# Fitting a nanobody to a bacterial helix-turn-helix protein

The starting design is a nanobody that lies with all three CDR loops against its target, a bacterial DNA-binding helix-turn-helix protein. Every structure and binding effect described here is computed rather than measured.

Target: METLQISLAAARVNAGMTQEEVAKRMHVSKTTIVNWEKGKIVPGIPEMEMLSRIYRIPQNNIFLPCYSTKSRIK

Starting nanobody: QVQLVESGGGLVQAGGSLRLSCAASRSDIIFDFMGWYRQAPGKQRELVADISYDGDTNYADSVKGRFTIARDNAKNTAYLQMNSLKPEDTAVYYCNALYYSGSFKSLWGQGTQVTVSS

A model of the two together, with the target as the first chain:
């Protein structure tokens, strides 16, 4: 059975948070949040644990382009 | 090094109450989250409740309205008030805390048994 997934950006918006608010909580720049959401960089495992807690969504329900099978269609 | 010291578990009759405490061994660490997970025999560990440094709370659906989490940031201590306890709440309860020190780190307490008899 496939796990339903949403983007990092969708998870943040569903949690009602701005990129700046998340950056402060994550001890990173806003640019880092933007780059995570665009898939330009991938959060590490500890960062994903923290984001999952902040957004109140299991990690398995968050789509990460670098952790999924890479596809010619992105 | 920092450790989490748990207390407050025990045996209680259904409908009763217990209050769990989880105190950090150092007061100078800012924990982004403190909370509890529980694990009953033969089951996976599940989140019960957590609370952010700023006081934002999250509860498992099965405990909403019955359990209340709070924290005292000056003492680096979290409290879980468990009311209207049911036999299905029987489990080992583990305190968990997350903090940042160059990287995010996760701490776990030793676990405390909560047993609810009918």

Residues are numbered sequentially along each chain, without an antibody numbering scheme. In CDR1, D32 and F33 rest on the target's helical M50, and F33 also reaches R53 and I54. In CDR2, N58 and the backbone of T57 meet R56 in a target loop. In CDR3, N96 and L98 engage the target's R53, Y100 lies against its H27, and F104 covers its M26, H27, E47 and M50.

Each step makes substitutions in the baseline, the best nanobody so far.

## CDR2 and the CDR3 aromatics

What happens with D to W at position 56, Y to N at position 100 and F to Y at position 104?

Result: Predicted binding is weaker, and the baseline stays. No reliable pose emerges. D56 only grazed the target, while Y100 and F104 both lay against its H27. Removing one ring and making the other more polar may disturb that patch, though the substitutions cannot be judged separately.

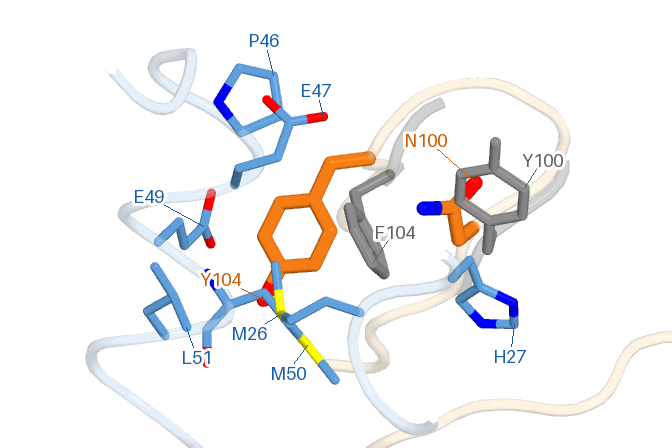
Y to N at 100 and F to Y at 104, overlaid on the earlier pose near target M26, H27 and M50, with old side chains gray, new ones orange and target residues blue. The close-ups each come from a single predicted structure, whose polar contacts are dashed; a bond that most other predictions lack is treated as absent in the text.

What does S to E at position 52 do?

Result: A predicted gain makes this the baseline. S52 hardly reached the target's R25, whereas the longer, negatively charged glutamate forms a salt bridge with it. That pairing apparently outweighs F104 losing touch with the target's E47.

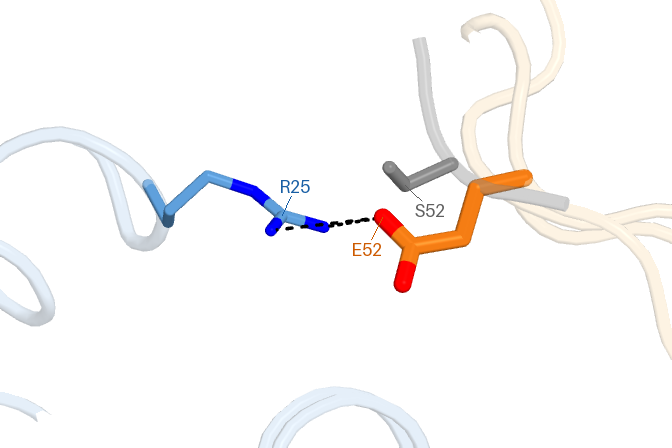
S to E at 52, beside target R25.

## Around the target's R53 and M50

How does the design fare with D to N at position 50, L to N at position 98 and Y to I at position 100?

Result: It comes out far behind in the prediction and is dropped. The binder's D50 formed a salt bridge with the target's R53, L98 lay against E49 and R53, and Y100 met H27. Neutral asparagine cannot keep that bridge, and it offers less hydrophobic surface than leucine. With no dependable pose, these remain possible causes.

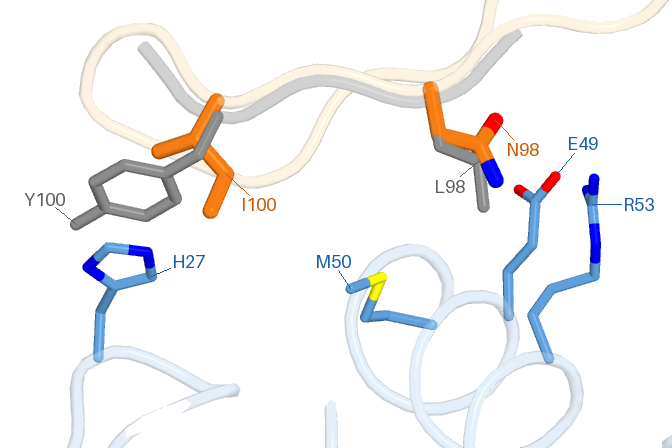
L to N at 98 and Y to I at 100, overlaid on the earlier pose near target H27, E49 and R53.

And D to Q at position 50, T to Q at position 57 and Y to L at position 100?

Result: The predicted loss is large, so the baseline holds. Again the charge facing the target's R53 and the ring against its H27 disappear together. T57 bonded to the target's R56 through its backbone, which glutamine could in principle do too, but the model cannot place this variant with confidence.

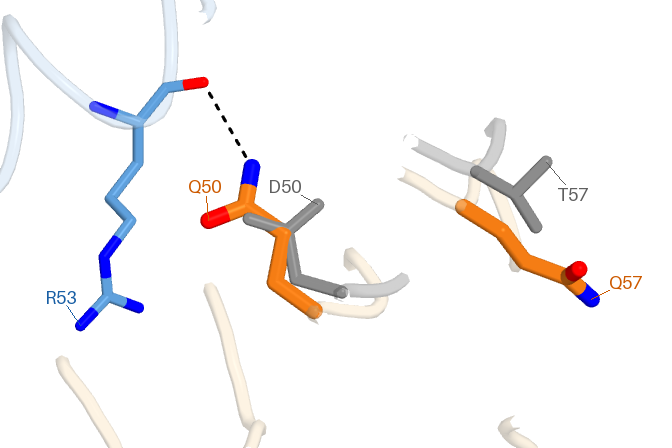
D to Q at 50 and T to Q at 57, with target R53.

What follows from F to Y at position 33, Y to L at position 100 and F to M at position 104?

Result: Predicted binding is much weaker, and none is kept. F33, which lay on the target's M50, R53 and I54, acquires a polar hydroxyl, while CDR3 gives up both rings around the target's H27. The pose becomes uncertain, perhaps because aliphatic chains cover this surface less well.

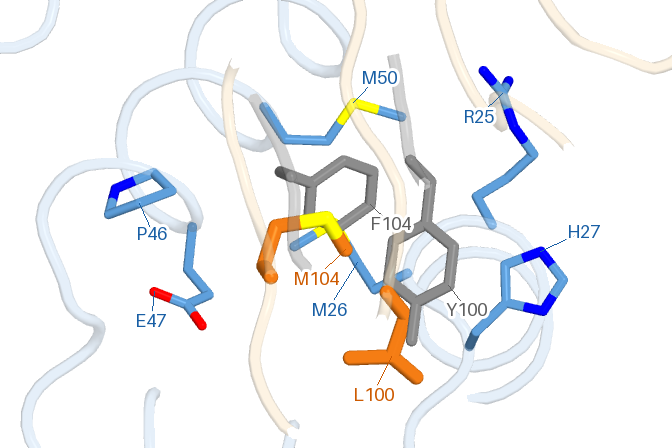
Y to L at 100 and F to M at 104, near target M26, H27 and M50.

What about G to D at position 35, D to G at position 50 and F to W at position 104?

Result: The variant comes out far ahead in the prediction and becomes the baseline. The salt bridge to the target's R53 changes hands: G35 had no steady contact, but D35 now pairs with the arginine, which G50 hardly touches. W104 keeps phenylalanine's contacts with the target's M26, H27, P46 and M50 and adds E47. It also hydrogen-bonds to the M26 backbone, something a phenylalanine ring cannot do.

Elsewhere, the binder's N96 and L98 let go of R53, and framework L47 settles against it. Framework Q44 hydrogen-bonds to the target's N60, and S106 meets its P46. The credit belongs to the three substitutions as a set.

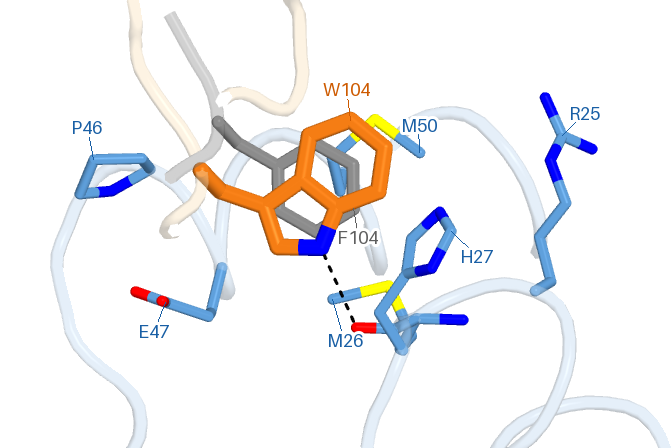
F to W at 104, among target M26, H27, P46, E47 and M50.

## The target's loops and neighboring helices

Where do D to N at position 56, W to F at position 104 and S to D at position 106 lead?

Result: They bring a large predicted loss and are discarded. In the baseline, D56 forms a salt bridge with the target's R56, W104 bonds to the M26 backbone, and S106 hydrogen-bonds to E49. The variant, which has no trustworthy pose, gives up that charge and the indole donor, and may set an acid against E49.

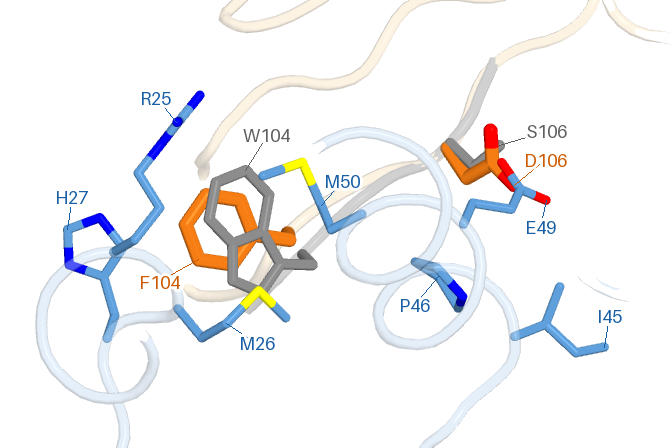
W to F at 104 and S to D at 106, overlaid on the earlier pose near target M26, P46 and E49.

What is the effect of E to R at position 52, N to Q at position 58 and Y to S at position 100?

Result: This set falls behind in the prediction and is left aside. R52 puts a positive charge near the target's R25, where glutamate made a salt bridge, and the small S100 scarcely reaches H27. Q58 retains asparagine's contact with the target's R56 and adds a hydrogen bond to R53, seemingly too little to offset the repulsion and thinner packing.

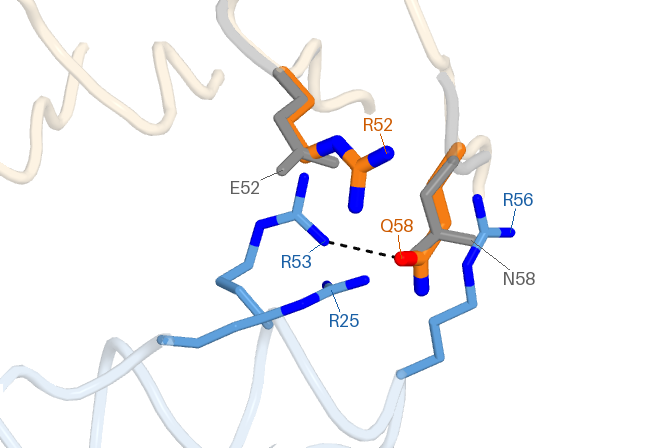
E to R at 52 and N to Q at 58, with target R25, R53 and R56.

What does T to L at position 57 do alone?

Result: Predicted binding is essentially unchanged, and T57 stays. Both residues hydrogen-bond to the target's R56 through the backbone, which probably explains why the side chain matters so little here.

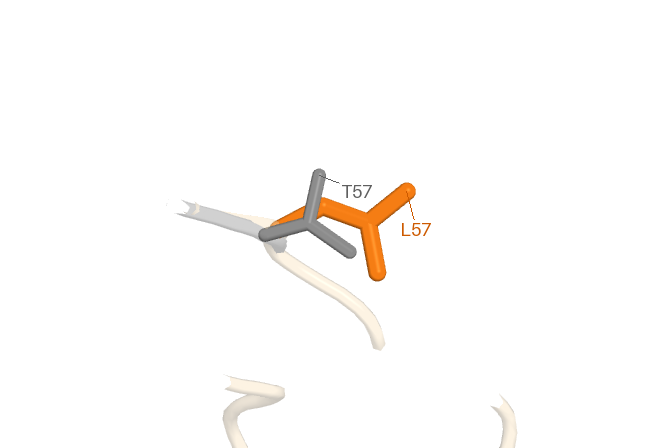
T to L at 57, with no target residue close enough to draw.

## CDR1 and the central helix

How does F to V at position 33 fare?

Result: The prediction puts it far behind, so F33 remains. Valine still touches the target's M50 and R53, but the binder's L47 loses contact with R53. The smaller, branched side chain probably fills this space poorly: touching the same residues need not mean covering them equally well.

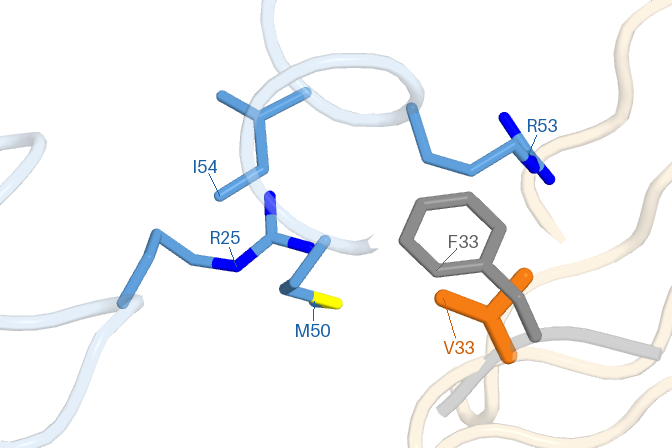
F to V at 33, near target M50, R53 and I54.

And D to Y at position 35?

Result: Predicted binding is far weaker, and D35 is retained. Aspartate lay against the target's R53 and paired with its charge. Tyrosine is neutral and much bulkier, so lost attraction, crowding or both could explain why no convincing pose is found.

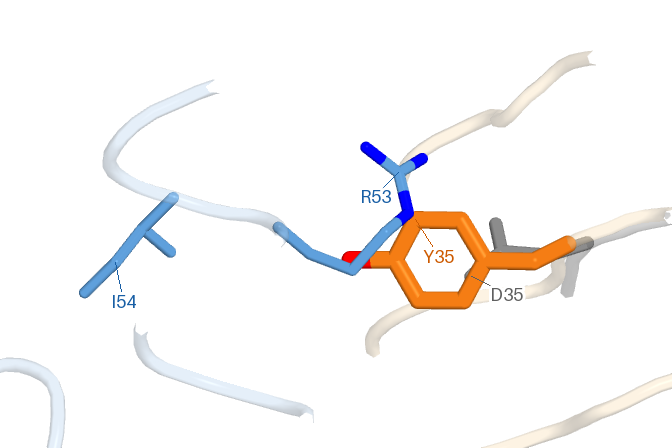
D to Y at 35, overlaid on the earlier pose near target R53 and I54.

What comes of F to Q at position 33, L to Q at position 98 and S to V at position 106?

Result: A large predicted loss leaves the baseline in place. F33 and L98 both rested on the target's M50, and polar glutamines are likely poorer partners for methionine. Valine also lacks the hydroxyl that S106 could offer the target's E49. The new pose is too uncertain to show which matters most.

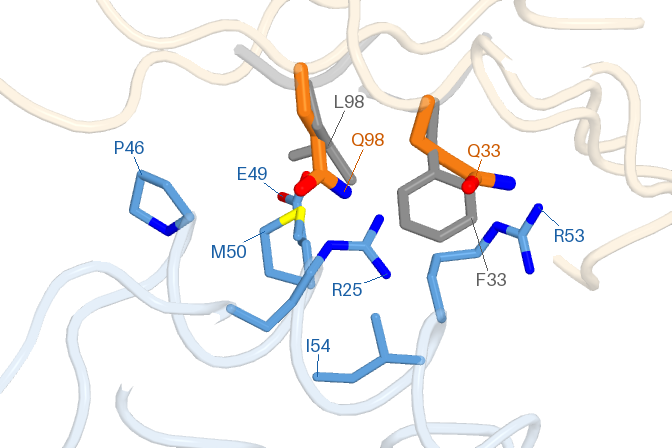
F to Q at 33 and L to Q at 98, overlaid on the earlier pose near target E49, M50 and R53.

What about F to Y at position 33, N to I at position 58 and W to I at position 104?

Result: This variant lands far behind in the prediction and is not kept. F33 covered the target's M50 and R53, and N58 met R56. Isoleucine at 104 has neither tryptophan's broad face nor its donor for the target's M26 backbone. That is a plausible cause, but there is no reliable pose to confirm it.

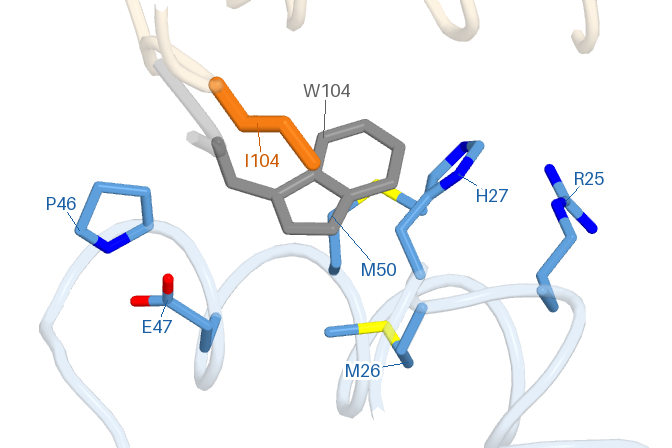
W to I at 104, overlaid on the earlier pose near target M26, H27 and M50.

## CDR2 and the target's arginines

What does D to Y at position 56 do?

Result: There is a predicted loss, so D56 stays. Tyrosine lies against the target's R56 in place of the salt bridge, while T57 loses its backbone bond and N58 its contact with that arginine. The ring seems to unsettle its neighbors' hold.

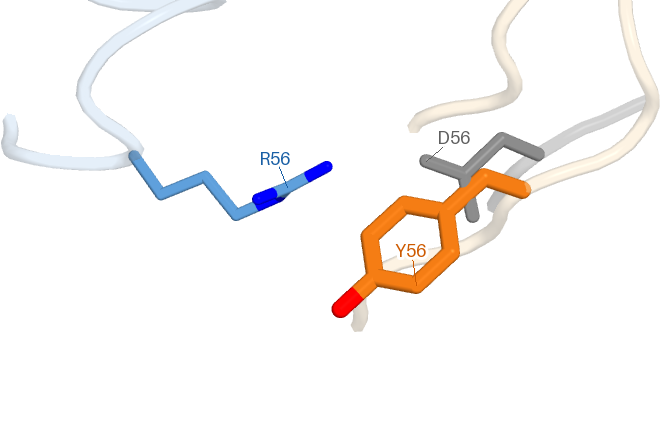
D to Y at 56, beside target R56.

How do E to S at position 52, Y to R at position 53 and T to L at position 57 fare together?

Result: Predicted binding is stronger, and all three enter the baseline. Position 52 gives up its salt bridge to the target's R25, and D56 loses its bridge to R56. The binder's position 53 has no steady contact before or after, and L57 keeps the backbone bond. The contacts do not explain this gain, though it suggests that neither bridge is essential.

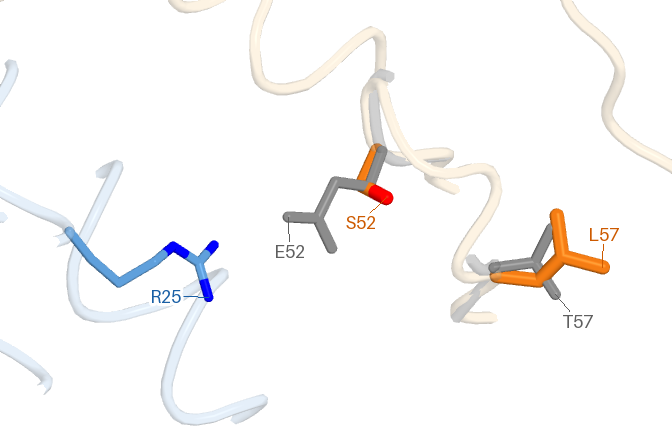
E to S at 52 and T to L at 57, with target R25.

What happens with D to G at position 35, L to T at position 57 and W to F at position 104?

Result: The design drops far behind in the prediction, and the baseline stands. All three restore starting residues, but with glycine at 50, neither 35 nor 50 now offers the target's R53 an acid. The indole donor for M26 goes too. These losses probably explain the lack of a dependable pose better than position 57, where T and L made the same bond.

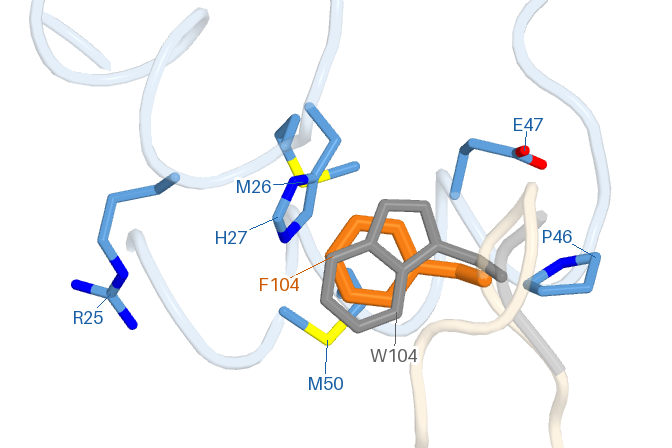
W to F at 104, overlaid on the earlier pose near target M26, H27 and M50.

What about N to Y at position 58?

Result: The prediction is about level, and N58 is kept. Asparagine rested on the target's R56, whereas tyrosine only brushes R53, R56 and P58. The binder's N96 gains a hydrogen bond to the target's E49, which may balance the looser contact.

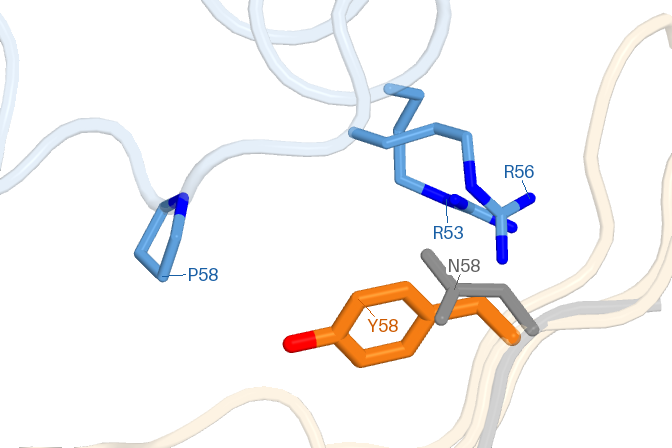
N to Y at 58, near target R53, R56 and P58.

And I to V at position 51?

Result: Predicted binding holds about steady, so I51 remains. Either side chain only skims the target's R53, and trimming a methyl group apparently costs nothing.

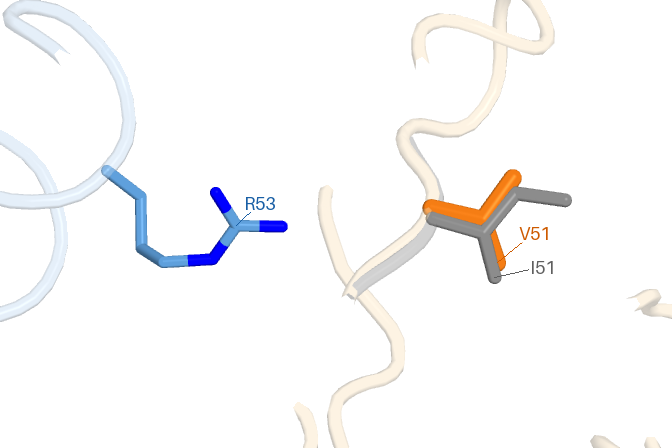
I to V at 51, near target R53.

## The whole interface

The best design overall carries G to D at position 35, D to G at position 50, Y to R at position 53, T to L at position 57 and F to W at position 104. It comes out far ahead of the start in the prediction, with a confidently modelled interface.

Final nanobody: QVQLVESGGGLVQAGGSLRLSCAASRSDIIFDFMDWYRQAPGKQRELVAGISRDGDLNYADSVKGRFTIARDNAKNTAYLQMNSLKPEDTAVYYCNALYYSGSWKSLWGQGTQVTVSS

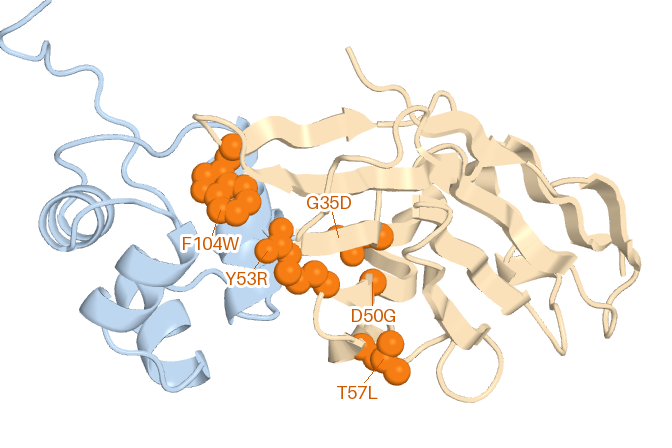
The final complex, with the target pale blue, the binder pale orange and side chains that differ from the start as orange spheres.

What does this target want from a binder? The predictions favor an acid facing its R53, supplied here by D35 alongside G50, and hydrophobic cover for its M50 from F33 and L98. They favor tryptophan at 104, spanning the target's M26, H27, P46, E47 and M50 and bonding to the M26 backbone, although that substitution is never tested alone. Y100 against the target's H27, S106 against its P46 and E49, and framework Q44 and L47 provide support.

The CDR2 edge is more forgiving: modelled binding tolerates valine at 51, threonine or leucine at 57, and tyrosine at 58. The single substitutions argue against shrinking F33 or putting tyrosine at 35 or 56. Less directly, the combined ones argue against leaving the target's R53 without an acid, stripping the CDR3 rings, or placing a positive charge at 52 beside the target's R25.